Student: The target is UPF0102 protein HMPREF1250_0867, from Negativicutes.

Target sequence: MDTDKVWGKSGEDLAAAYLQEKKRYRLLTRNFRCACGEIDIIAKDGETVVFVEVKSRRSLSYGRPCEAVSRRKQAKLRYTAEAYLAARGMWQSPCRFDVIEVFAHPPRQPLVHHVVNAFWIE

Starting nanobody, numbered sequentially along the chain: QLQLVESGGGLVQAGGSMRLSCAASGTISDYVMGWHRQAPGKQRELVAKIFDVATWYDDSVKGRFTISRDNTKNTVYLQMNSLKVEDTAVYYCAAFRILFPDDQYWGQGTQVTVSS

Tutor: All structures and outcomes here come from computed predictions rather than measurements.

Student: What do Arg97→Lys and Phe100→Val do in the binder's CDR3?

Tutor: Arg97 grazes target Glu82, and Phe100 rests against target Ile121 and Glu122. The variant is expected to be a stronger binder and becomes the reference. Lys97 still grazes Glu82, while Val100 only brushes Ile121, so the contacts don't explain the gain.

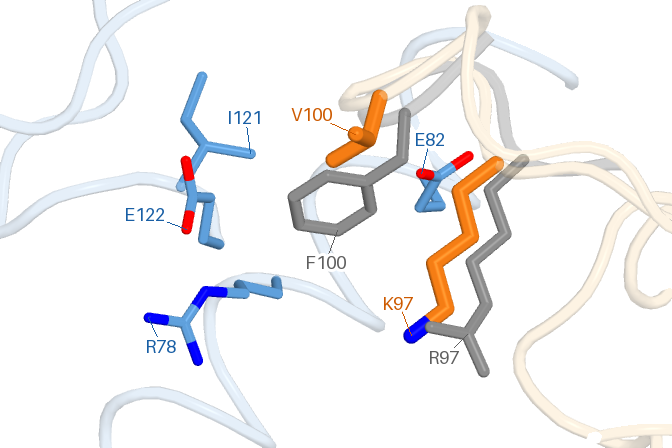
Arg97→Lys and Phe100→Val, with old side chains gray, new ones orange, and target Arg78, Glu82, Ile121 and Glu122 blue. Throughout, dashed lines are the polar contacts of just the one model drawn; the discussion ignores those that don't recur across predictions.

Student: What about Asp30→Thr in CDR1 and Trp56→Tyr in CDR2?

Tutor: Asp30 skims target Tyr79, and Trp56 lies against target Trp91. A stronger binder is expected, so both mutations join the reference. The new residues keep those contacts, and binder Asp52 gains a hydrogen bond to Tyr79. That may help, though neither mutation can be credited alone.

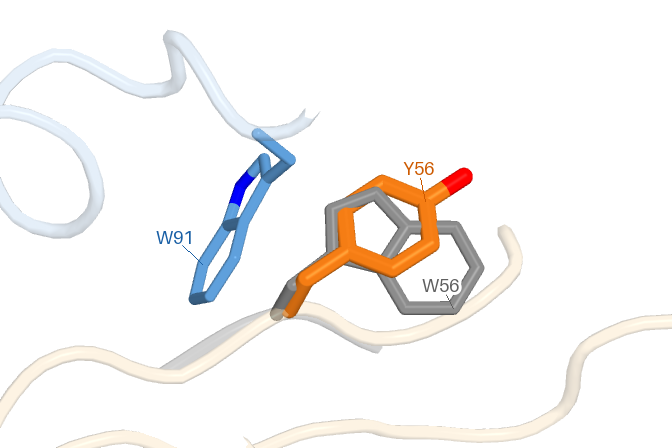
Trp56→Tyr with target Trp91.

Student: And Ala54→Val in CDR2 with Phe96→Asn in CDR3?

Tutor: Ala54 sits against Ala86 on a target helix, and Phe96 grazes target Trp91. This is expected to be a far weaker binder. Val54 reaches both Ala86 and Trp91, while Asn96 has no lasting contact. Crowding at the helix or losing the aromatic ring could be responsible.

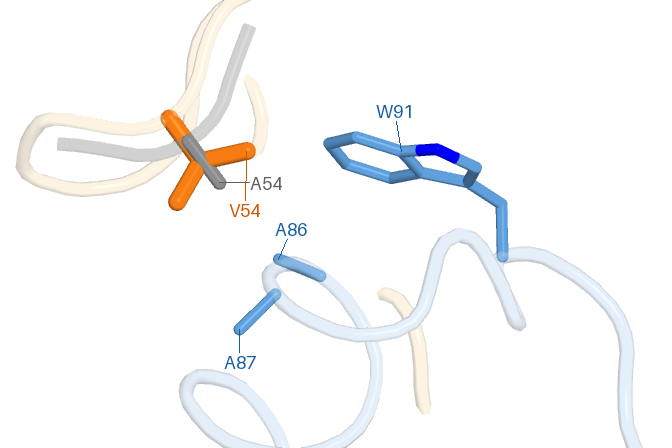
Ala54→Val with target Ala86, Ala87 and Trp91.

Student: How do Phe51→Tyr and Lys97→Arg fare?

Tutor: Phe51, in CDR2, covers target Tyr79, Glu82, Ala83 and Ala86, while Lys97 brushes target Glu82 and Glu122. The expectation is a much weaker binder. Tyr51 lies against target Ala86 and Trp91, and Arg97 hydrogen-bonds to Glu122's backbone. Binder Asp52 and Ile98 lose their hydrogen bonds to the helix, perhaps because the added hydroxyl displaces the ring.

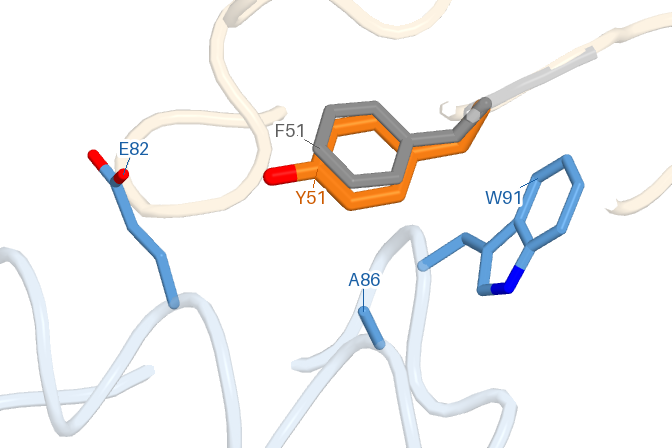
Phe51→Tyr with target Glu82, Ala86 and Trp91, the old binder overlaid on the new pose.

Student: What happens with Val32→Tyr and Ile98→Leu?

Tutor: Val32, in CDR1, touches target Trp91. Ile98 nestles among target Glu82, Leu85, Ala86 and Trp91, its backbone hydrogen-bonded to Glu82. The variant is expected to be a far weaker binder. It cannot be placed reliably on the target, so crowding around Trp91 is only a guess.

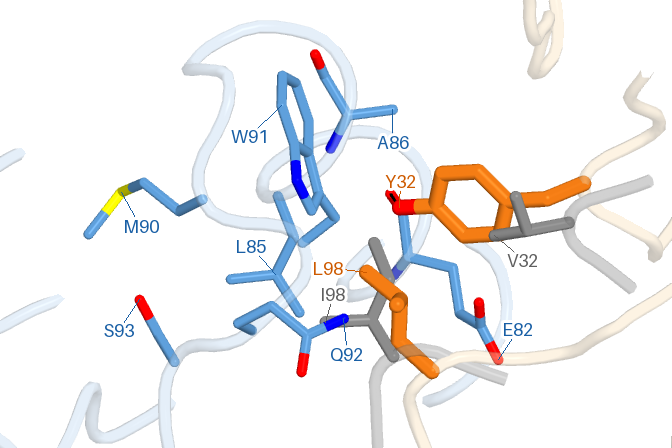
Val32→Tyr and Ile98→Leu with target Glu82, Leu85, Ala86 and Trp91.

Student: And Ile98→Leu paired with Phe51→Leu?

Tutor: Both original residues grip the target helix, sharing Glu82 and Ala86. A much weaker binder is again expected. Leu98 keeps its backbone bond but loses Ala86, and Leu51 gives up target Tyr79 and Ala83 while gaining Trp91. Shape probably matters here as well as hydrophobicity.

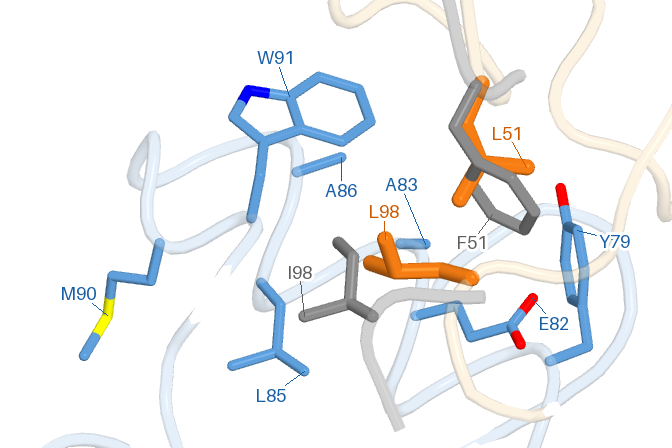
Phe51→Leu and Ile98→Leu with target Tyr79, Glu82, Ala83, Leu85, Ala86 and Trp91.

Student: What of Lys97→His and Leu99→Lys?

Tutor: Lys97 has only its light glutamate contacts. Leu99 sits among target Arg78, Ala81, Glu82, Cys95, Phe97 and Ile121, with a backbone hydrogen bond to Glu82. This is expected to be a far weaker binder. No dependable pose emerges, but a charge in leucine's largely nonpolar pocket is plausibly costly.

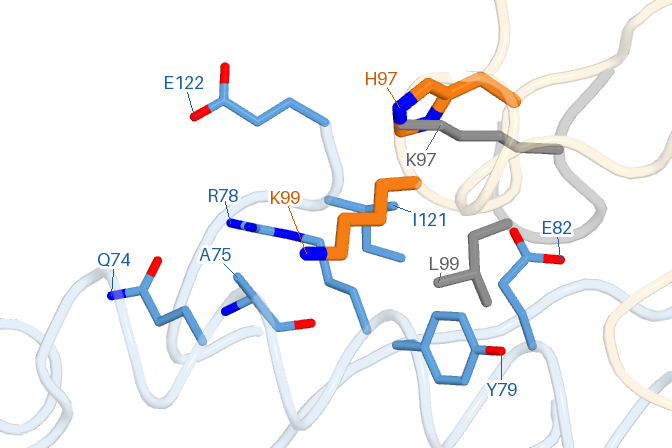
Lys97→His and Leu99→Lys overlaid on the earlier pose, with target Arg78, Glu82, Ile121 and Glu122.

Student: How about Asp52→Leu with Lys97→Tyr?

Tutor: Asp52 hydrogen-bonds to target Tyr79, and Lys97 skims target Glu82 and Glu122. The pair is expected to make a much weaker binder. Leu52 meets target Tyr79 and Ala83, and Tyr97 meets target Arg78 and Glu82. The added packing may not repay the lost hydrogen bond.

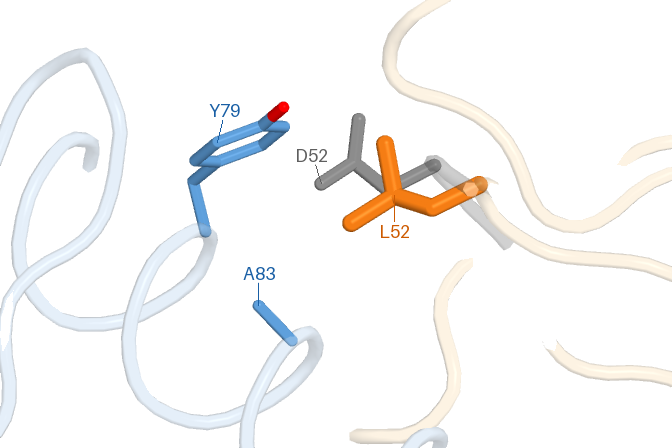
Asp52→Leu with target Tyr79 and Ala83.

Student: And Thr55→Asn with Tyr56→Leu, in CDR2?

Tutor: Thr55 makes no consistent contact, while Tyr56 leans on target Trp91. An about equally strong binder is expected, and the reference stays. Asn55 remains unengaged and Leu56 still meets Trp91, suggesting that this contact needs no aromatic ring.

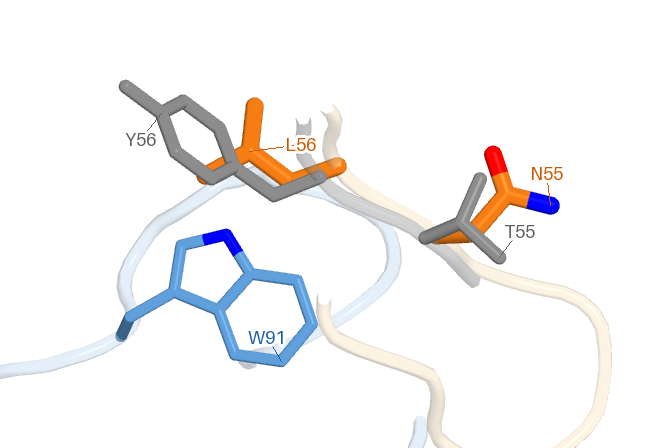
Thr55→Asn and Tyr56→Leu with target Trp91.

Student: What if Leu99→Lys comes with Val100→Tyr?

Tutor: Leu99 fills its pocket, and Val100 touches target Ile121. This variant is expected to be a weaker binder. Lys99 hydrogen-bonds to the backbone of target Cys95 and touches target Trp120, but loses the Glu82 bond and most pocket contacts. Tyr100 finds no stable partner. Losing leucine's fit seems the likelier cause.

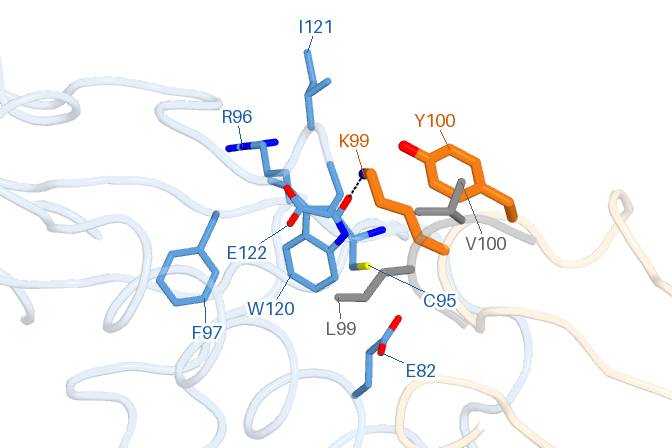
Leu99→Lys and Val100→Tyr with target Glu82, Cys95, Phe97, Trp120 and Ile121.

Student: What do Val32→Ala and Val100→Arg do?

Tutor: The valines contact target Trp91 and Ile121, respectively. The result is expected to be a stronger binder and becomes the reference. Arg100 spans target Ile121 and Glu122, where its positive charge may suit the glutamate. Ala32 only grazes Trp91, possibly making room for binder Phe51 and Phe96, which now press against that ring.

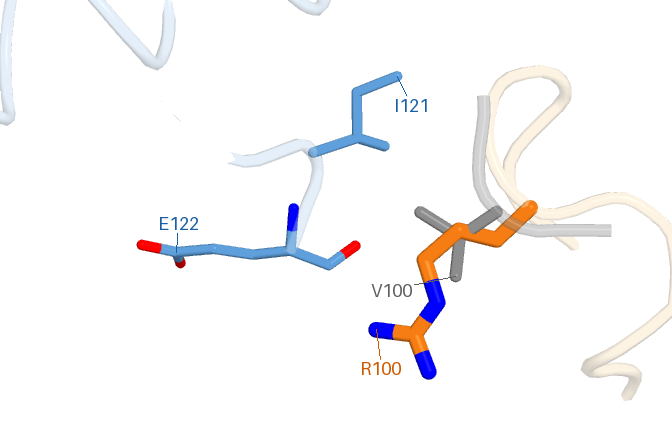
Val100→Arg with target Ile121 and Glu122.

Student: And Ser29→Phe in CDR1 with Arg100→Asn?

Tutor: Ser29 brushes target Tyr79, and Arg100 lies along target Ile121 and Glu122. A comparable binder is expected, so neither mutation is kept. Phe29 settles against target Cys36 and Tyr79, while Asn100 disengages. Either the changes offset each other or both matter little.

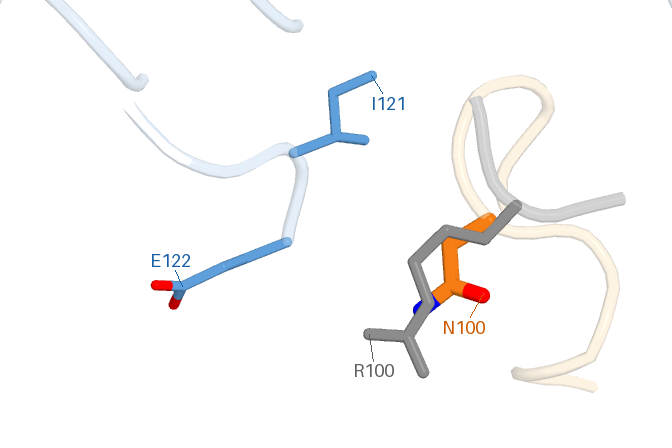
Arg100→Asn with target Ile121 and Glu122.

Student: How do Ser29→Val and Lys49→Trp fare?

Tutor: Ser29 grazes target Tyr79, and Lys49, in CDR2, rests on target Trp91. This is expected to be a weaker binder. Val29 adds no contact. Trp49 reaches target Ala86 and Trp91, but binder Phe51 and Phe96 lose Trp91, suggesting that the bulky ring displaces them.

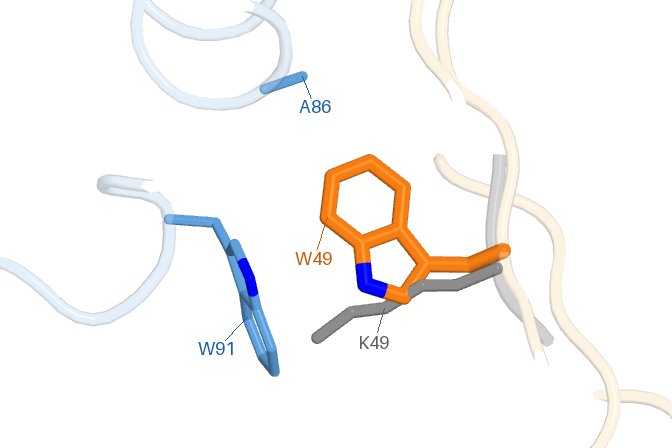
Lys49→Trp with target Ala86 and Trp91.

Student: What about Lys97→Arg with Arg100→Asn?

Tutor: In this reference, Lys97 lies against target Glu82, and Arg100 against target Ile121 and Glu122. Expected binding is about the same, and the reference stands. Arg97 approaches the like charge of target Arg78, and Asn100 only skims Ile121 and Glu122. Arginine at position 100 therefore seems dispensable.

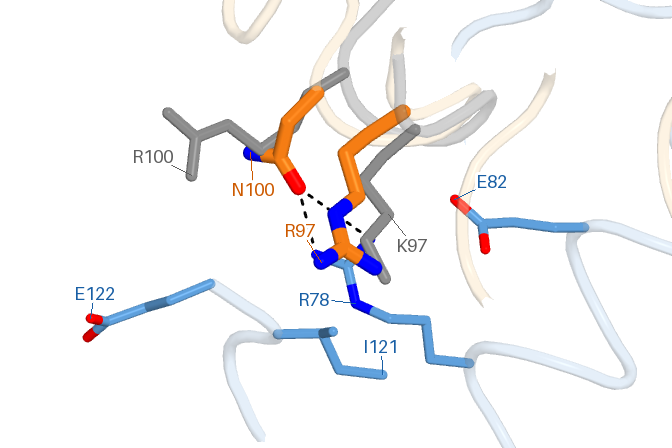
Lys97→Arg and Arg100→Asn with target Arg78, Glu82, Ile121 and Glu122.

Student: And Lys49→Leu with Asp102→Gly?

Tutor: Lys49 touches target Trp91, while Asp102, in CDR3, has no regular target partner. A far weaker binder is expected. Leu49 meets target Ala86 and Trp91, but binder Phe51 loses both and binder Ala54 slips to target Ala87. CDR2 appears to shift, and Gly102, also without contacts, might loosen CDR3.

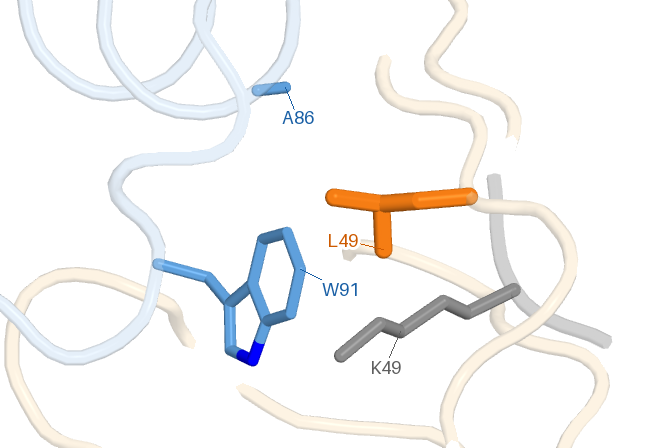
Lys49→Leu with target Ala86 and Trp91.

Student: What happens with Lys49→Tyr and Phe51→Trp?

Tutor: Both original residues touch target Trp91, and Phe51 also covers the helix. The variant is expected to be a much weaker binder. The new rings keep the same partners, yet binder Ile98 and Leu99 lose their backbone hydrogen bonds to target Glu82. The added bulk may prop CDR3 away.

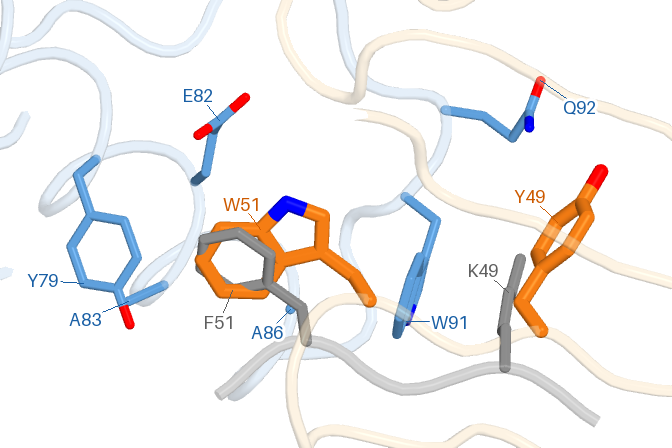
Lys49→Tyr and Phe51→Trp with target Tyr79, Glu82, Ala83, Ala86 and Trp91.

Student: Which design comes out best overall?

Tutor: The one carrying Asp30→Thr, Val32→Ala, Trp56→Tyr, Arg97→Lys and Phe100→Arg, the last by way of valine. It is expected to be a far stronger binder than the start, with moderate confidence in its modelled interface.

Final sequence: QLQLVESGGGLVQAGGSMRLSCAASGTISTYAMGWHRQAPGKQRELVAKIFDVATYYDDSVKGRFTISRDNTKNTVYLQMNSLKVEDTAVYYCAAFKILRPDDQYWGQGTQVTVSS

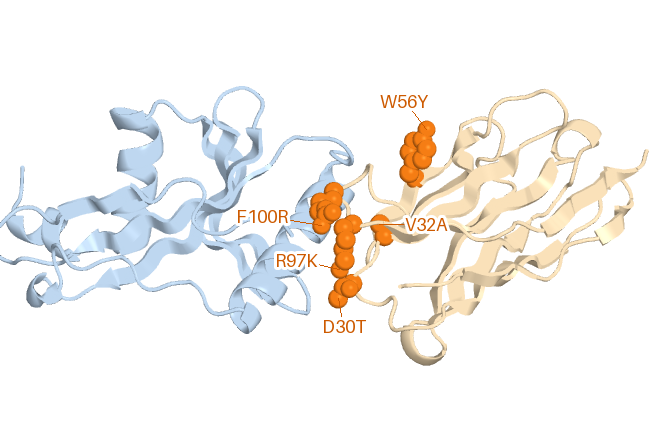
The final complex, with the target pale blue, the binder pale orange and side chains that differ from the start as orange spheres.

Student: So what does this target want from a binder?

Tutor: The predictions favor a close hydrophobic fit along the target helix from Tyr79 to Ala86 and around Trp91. Binder Phe51, Ile98 and Leu99 carry that interface, the last two also hydrogen-bonding through their backbones to target Glu82. Around them, the favored binder residues are Lys49, Asp52 and small side chains at 32 and 54, while positions 55, 56 and 100 look more tolerant.

Because the mutations come in pairs, individual preferences remain inferences. Still, the predictions argue against resizing Phe51, putting a charge at 99, or replacing Lys49 with a bulky hydrophobic residue. Extra contacts seem of little use when they disturb the central packing or the bonds to Glu82.